User: The target is the ribonuclease P protein component from Pyramidobacter.

Target sequence: MVFPYPASLRLKQGWEYDTLFRTGSRLKGRLVRLLFVKAPDGKTRFAMAVGRKVAKAHLRNRGRRMLKESLRRLHPWMKEGWWFACMLNEQGLRAKADEVYADLGALLKRRGFMKDDWPGAIWYQ

Starting minibinder: MEEIKKQIEKSIAAAKKQGDKASGIVAAAEQLMEKAEKLEKEFTKENIEEFDDALEDLDMALGLYKGSSKTLIYNVMKLMGMVSEYLKKARAQ

Folding the sequences together gives this model.
Amino acid sequence: MVFPYPASLRLKQGWEYDTLFRTGSRLKGRLVRLLFVKAPDGKTRFAMAVGRKVAKAHLRNRGRRMLKESLRRLHPWMKEGWWFACMLNEQGLRAKADEVYADLGALLKRRGFMKDDWPGAIWYQ
Amino acid sequence: MEEIKKQIEKSIAAAKKQGDKASGIVAAAEQLMEKAEKLEKEFTKENIEEFDDALEDLDMALGLYKGSSKTLIYNVMKLMGMVSEYLKKARAQ
């Protein structure tokens, strides 16, 4: 079953970004970097970025797409209550989509953000 | 005119989105300043690492901002063209 990535899961307002970048904590993986904060509204939300060294628009678009698809597949298995900003780094742009998914999933699981029933970092086609 | 009003709304939304993301840059830059002052006060490996971490946060905030800036320019340029065309037709009547 393919899960949608609804607009309600996005960070939108300036105060949300301000909170995240002012008070957020860091979590670093091989392919992705996260900032996170306890959500004042109790709902998990995301913002997605691509690293500053990426020069070409088609590479940035592909990278954002890979990160979006990873989060679309992960978010149903994530505990509520957290805001995240997620950045795909240069190494992540060279990776396959399943590798981005696995790195992000493992990172989130290591810090306790994944529900116990998550089937693991296996990319489903 | 209905199409113009819709494009106005779209342009306003894009501009608000850009402003919201700029708030992230302000926050990240203010955190960077805090770490810069701490590093000046006490030059330690730990404070160097905190300064570098704050720089990486600013990079992330900039990445979010840059991802939306072309959309804003495109939407406003499109709106200006639509209004200009409407005015040409209205004046010709």

Expert: Every structure and every effect on binding described here is computed, not measured.

User: Binder D57 forms salt bridges with target R26 and R33 and rests against L35. Would you expect D57E to help engagement?

Expert: No, it is predicted to hinder engagement severely, and no reliable binding arrangement emerges. The charge is unchanged, so the extra length is probably what fits poorly.

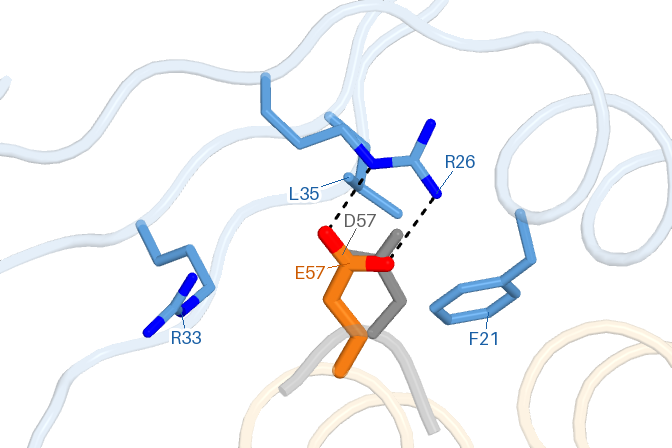
D57E with target F21, R26, R33 and L35; the old side chain is gray, the new one orange and target residues blue. Each close-up shows one of several predicted models, with close polar atoms joined by dashes; the text counts only contacts that most of the models share.

User: Binder M60 sits among target F21, R33, L35, A85 and M87. Would M60F count as affinity-maturing?

Expert: No, predicted affinity erodes. The ring keeps target F21, A85 and M87 but trades R33 and L35 for A47, M48, A49 and C86. Flexible methionine may follow this surface better.

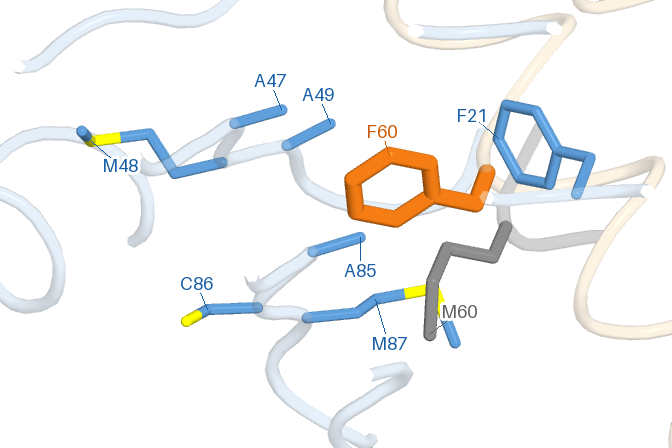
M60F with target F21, A47, M48, A49, A85, C86 and M87.

User: Binder E30 pairs with target R22, while L62 and T71 lack steady contacts. Does the E30D, L62F, T71V variant hold on more tightly?

Expert: Seemingly not; its modelled grip stays similar. D30 preserves the salt bridge, F62 only grazes target R52, and V71 makes no lasting contact, which may explain why little changes.

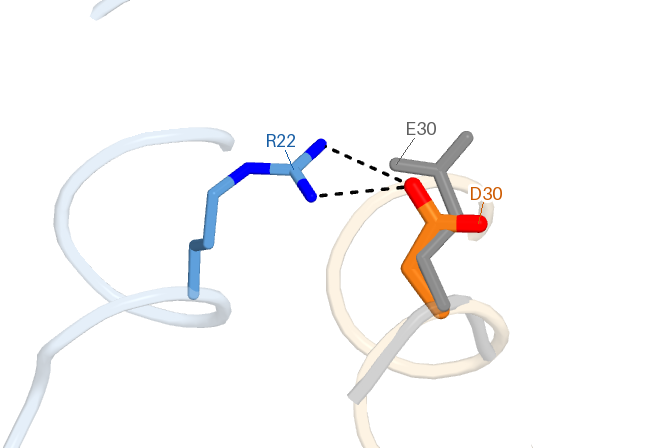
E30D with target R22.

User: Binder K21 touches target Y17, E56 pairs with target K28 and R33, and A61 meets target F21. Should K21V, E56Q and A61I help engagement?

Expert: No, predicted engagement seems unaffected. V21 and I61 keep their partners, while Q56 touches target R33 but forms no salt bridges. A new hydrogen bond from binder K17 to target Y17 may partly compensate.

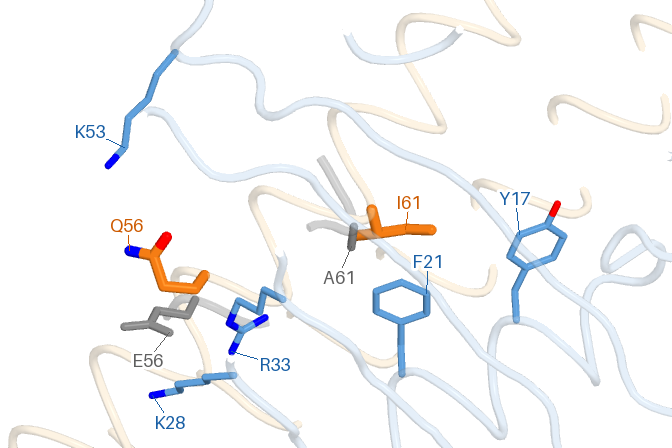
E56Q and A61I with target Y17, F21, K28, R33 and K53.

User: Binder D20 hydrogen-bonds to the target's G14 backbone, A27 lies against target D18, F21 and R22, and D57 pairs with target R26 and R33. Would D20E, A27V and D57E mature affinity?

Expert: No, computed affinity falls sharply, with no dependable placement of the binder. D57E does that alone, so the other changes cannot be judged.

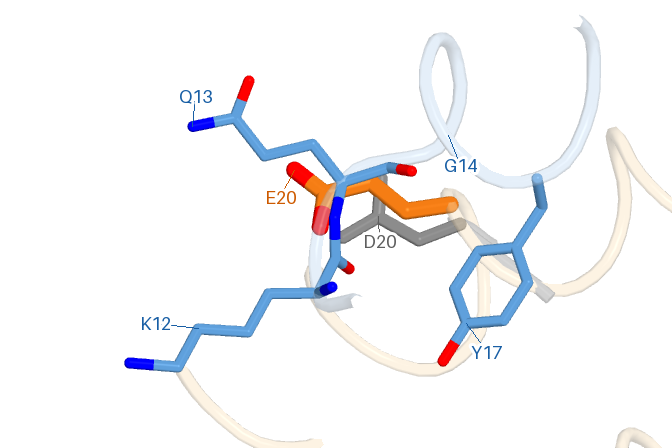
D20E, overlaid on the earlier design's pose, with target K12, Q13, G14 and Y17.

User: Binder D59 only brushes target R52 and M87. Does the D59N variant hold on more tightly?

Expert: Seemingly not; its predicted grip loosens greatly, and its position becomes uncertain. Asparagine is similar in size but neutral, suggesting that negative charge near target R52 matters despite the light contact.

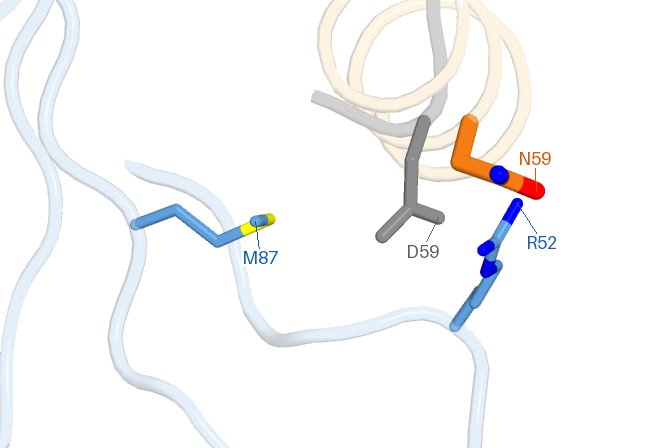
D59N, overlaid on the earlier design's pose, with target R52 and M87.

User: Binder Q31 touches target R22, D57 pairs with target R26 and R33, and A61 meets target F21. Would you expect Q31D, D57E and A61V to help engagement?

Expert: No, they are expected to hinder it badly, leaving no trustworthy complex. Again, D57E could account for the whole loss.

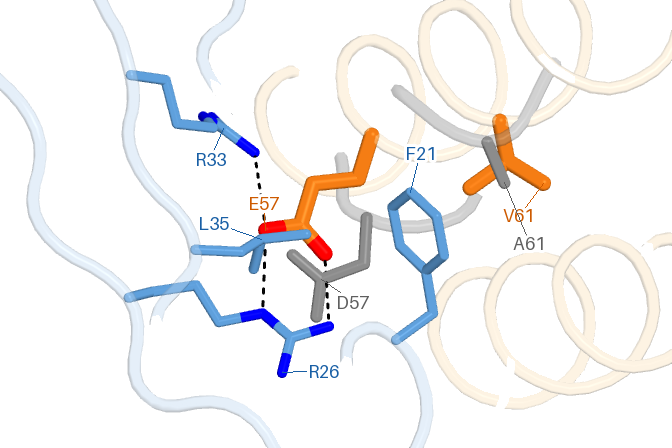
D57E and A61V with target F21, R26, R33 and L35.

User: Binder G67 lies in a loop without steady target contact. Would G67Y be affinity-maturing?

Expert: No, predicted affinity erodes steeply, and the binder has no clear placement. The contacts don't explain this, though the loop may need glycine's small size or backbone freedom.

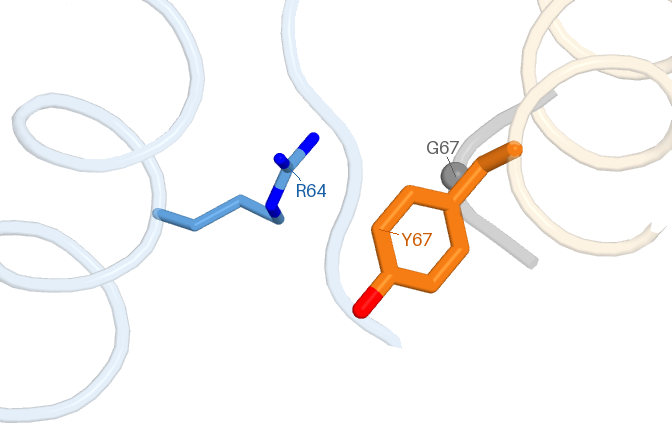
G67Y, overlaid on the earlier design's pose, with target R64.

User: Binder E30 pairs with target R22, D57 pairs with target R26 and R33, and L62 has no steady partner. Does the E30D, D57S, L62F variant grip more tightly?

Expert: Seemingly yes; predicted binding improves, and this becomes the incumbent. D30 keeps its salt bridge, S57 hydrogen-bonds to target R26, and F62 has no steady partner. Target R26 also gains a backbone hydrogen bond with binder D53 and a salt bridge with binder E56. A smaller residue at 57 may let this network settle, but no step isolates D57S.

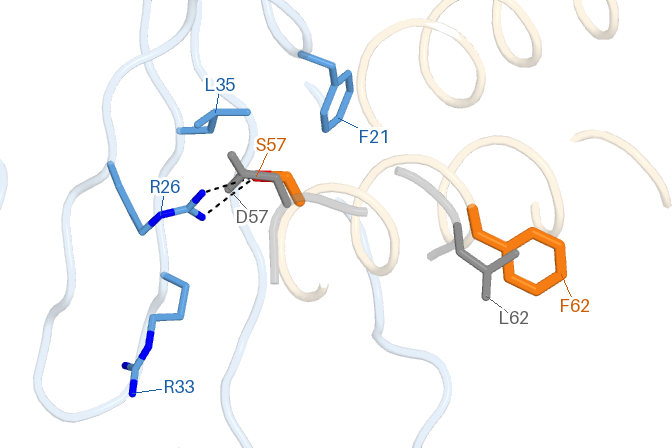
D57S and L62F with target F21, R26, R33 and L35.

User: Binder A28 touches target F21, and Q31 target R22. Binder D59 now contacts target G51 and M87, with a salt bridge and backbone hydrogen bond to R52. Should A28M, Q31S and D59S help engagement?

Expert: No, modelled engagement suffers greatly, and no convincing complex forms. Losing the charge at 59 would echo D59N, although crowding at 28 or the change at 31 could contribute.

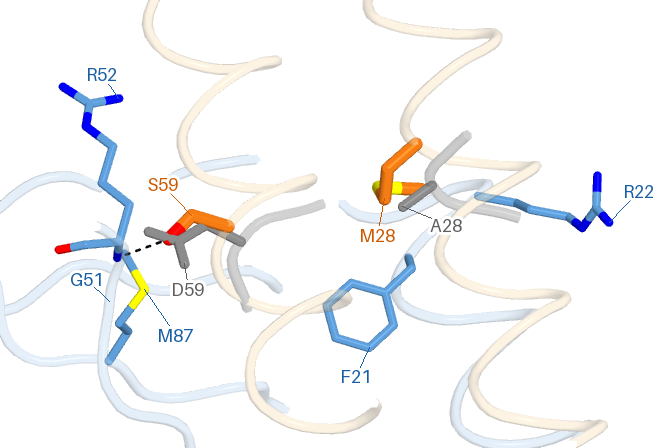
D59S and A28M with target F21, R22, G51, R52 and M87.

User: Binder E34, F51 and T71 have no steady target contacts. Would E34K, F51L and T71V mature affinity?

Expert: No, computed affinity stays flat. The replacements also stay off the target, which probably explains their small effect.

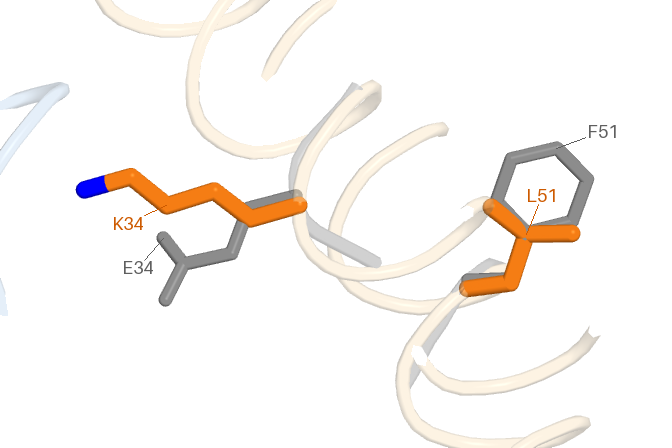
E34K and F51L, with no target residue close enough to draw.

User: Binder V83, in helix 4, also lacks a target partner. Does the V83A variant hold on more tightly?

Expert: Seemingly not; its predicted grip is much the same. A83 stays off the target, and although binder M60 regains contact with target A85, the incumbent stands.

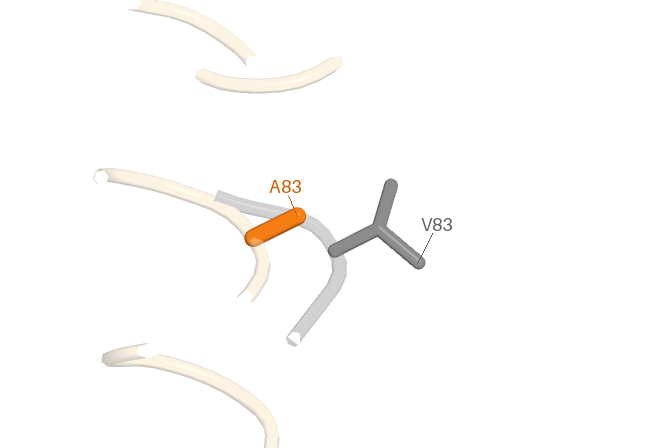
V83A, with no target residue close enough to draw.

User: Binder K21 rests on target Y17, while F51 and R91 make no steady contact. Would you expect K21A, F51L and R91F to help engagement?

Expert: No, they are predicted to hinder it. A21 scarcely reaches target Y17, L51 and F91 find no partners, and binder E56 loses its salt bridge to target R26. Reduced packing at 21 may matter, but these changes are not separated.

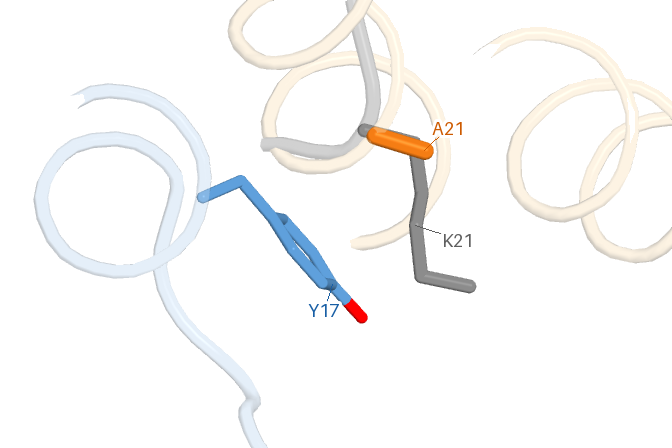
K21A with target Y17.

User: Would R91F alone, at that noncontacting position in binder helix 4, be affinity-maturing?

Expert: Yes, predicted affinity rises greatly, and R91F joins the incumbent. F91 still has no steady target contact, but binder F62 now meets target R52 and binder M80 meets target K53, while binder D20 loses some packing. The effect seems indirect, perhaps a shift in how the helices sit. It also suggests that the previous loss involves K21A, F51L or both.

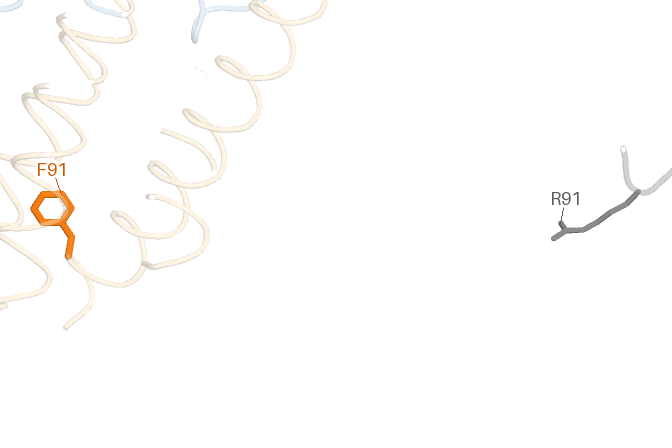
R91F, with the old binder overlaid on the new pose and no target residue close enough to draw.

User: Binder A61 touches target F21, while M80 leans on target K53 and S84 skims it. Does the A61I, M80T, S84D variant grip more tightly?

Expert: Seemingly not; its modelled grip loosens greatly. I61 reaches target Y17 and F21, but binder L64 loses both, and T80 and D84 have no steady contacts. Since A61I appears in an earlier neutral step, losing target K53 is a plausible but unproven cause.

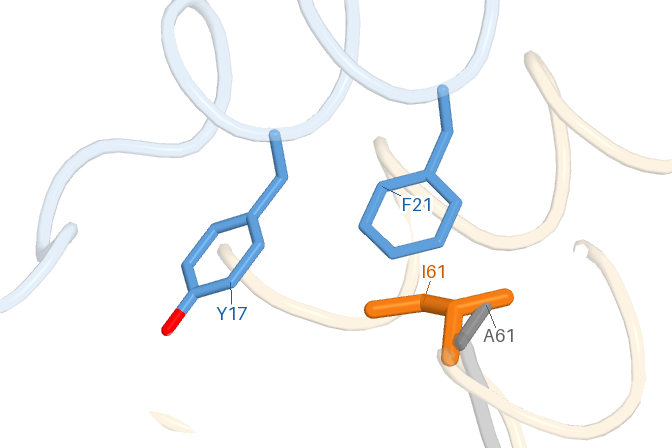
A61I with target Y17 and F21.

User: Binder Q31 lies against target R22. Should Q31Y help engagement?

Expert: No, it is expected to hinder engagement. Tyrosine gives up target R22 and only grazes F21 and R26, while binder E56 loses its bridge to target R26. The ring probably fits this spot less well than slender glutamine.

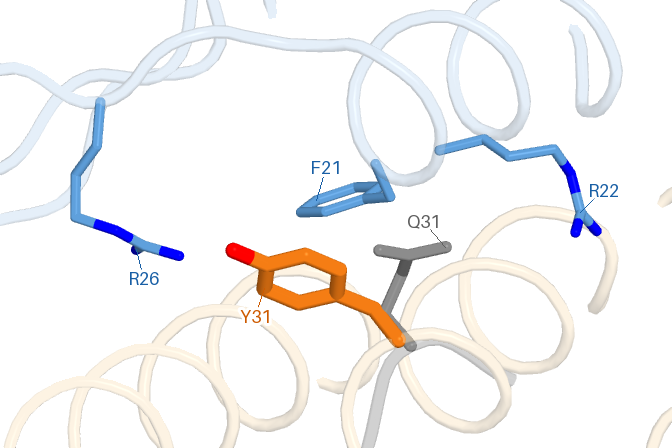
Q31Y with target F21, R22 and R26.

User: Binder D30 pairs with target R22, A54 brushes target R26, and M60 nestles among target F21, R33, L35, A85 and M87. Would D30W, A54W and M60W mature affinity?

Expert: No, computed affinity drops sharply, with no credible binding arrangement. Excess bulk at 60 would agree with M60F, but crowding at 54 or losing the charge at 30 could also be responsible.

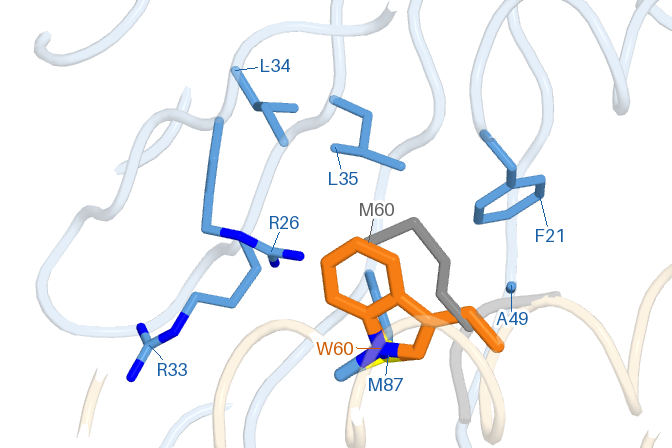
M60W with target F21, R26, R33, L34, L35, A49 and M87.

User: Binder A27 touches target D18, F21 and R22, D53 pairs with target R26 and K28, and F62 rests on target R52. Does the A27L, D53K, F62H variant hold on more tightly?

Expert: Seemingly not; its predicted grip is far looser. Binder L27 and A28 lose target F21, K53 on the binder forms no salt bridges, and H62 keeps target R52, adding a backbone hydrogen bond. Bulk at 27 and a positive charge facing a basic patch are both plausible causes.

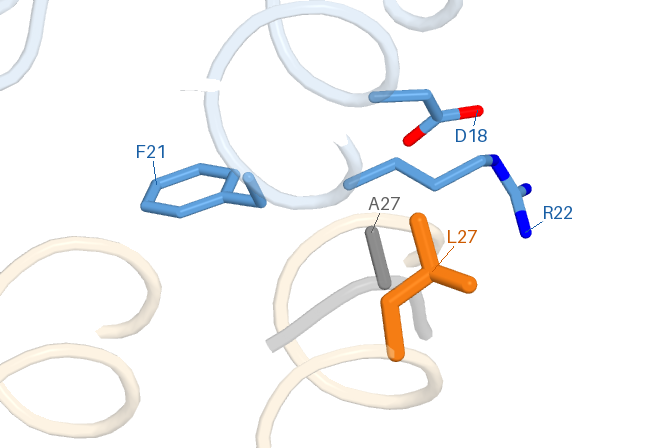
A27L with target D18, F21 and R22.

User: Binder M77 just reaches target R52. Would you expect M77W to help engagement?

Expert: No, modelled engagement seems unaffected. Tryptophan lies against target R52 and K53, but contact with these flexible side chains may be worth little. The incumbent stays.

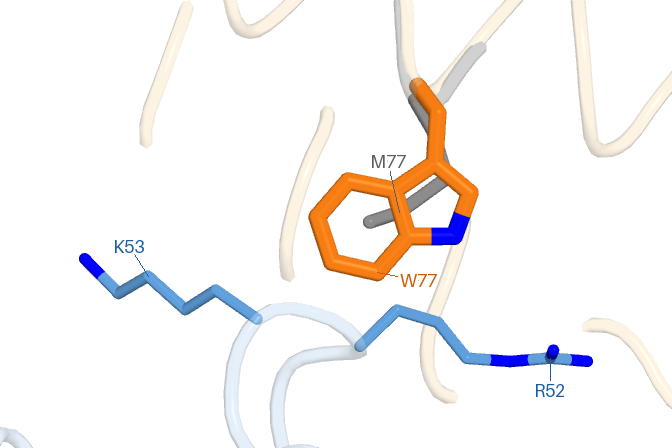
M77W with target R52 and K53.

User: Which design is best overall, and what does this target want from a binder?

Expert: The best carries E30D, D57S, L62F and R91F. It is predicted to bind far better than the starting design, with a confidently modelled interface.

Final sequence: MEEIKKQIEKSIAAAKKQGDKASGIVAAADQLMEKAEKLEKEFTKENIEEFDDALESLDMAFGLYKGSSKTLIYNVMKLMGMVSEYLKKAFAQ

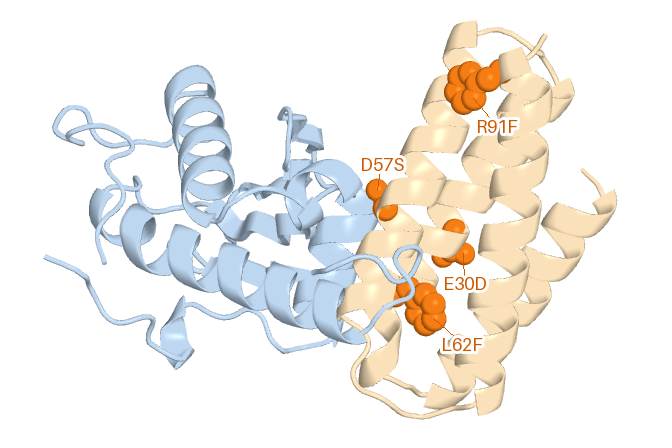
The whole final complex, with the target pale blue, the binder pale orange and side chains that differ from the start as orange spheres.

The predictions favor a hydrophobic center on binder helices 2 and 3. Small alanines at 27, 28 and 61 surround target F21, flexible M60 lies across the target's strands, and L64 covers target Y17, F21, A47 and A49.

Around that center, they favor acidic side chains facing the target's basic ones: binder D30 or E30 by target R22, binder D53 and E56 by target R26, K28 and R33, and especially binder D59 by the target loop carrying R52 and K53. The best design also has a short, polar S57 against target R26, Q31 against target R22, and D20 bonded to the target's G14 backbone. Phenylalanine at binder position 91 seems to help indirectly, accompanied by packing of binder F62 and M80 against that same target loop.

The predictions argue against lengthening binder residue 57 to glutamate, neutralizing 59, or placing aromatic rings at 31, 60 or 67. Less certainly, because the changes come in groups, they also disfavor bulk at 27 and 28, positive charge at 53, and shortening M80.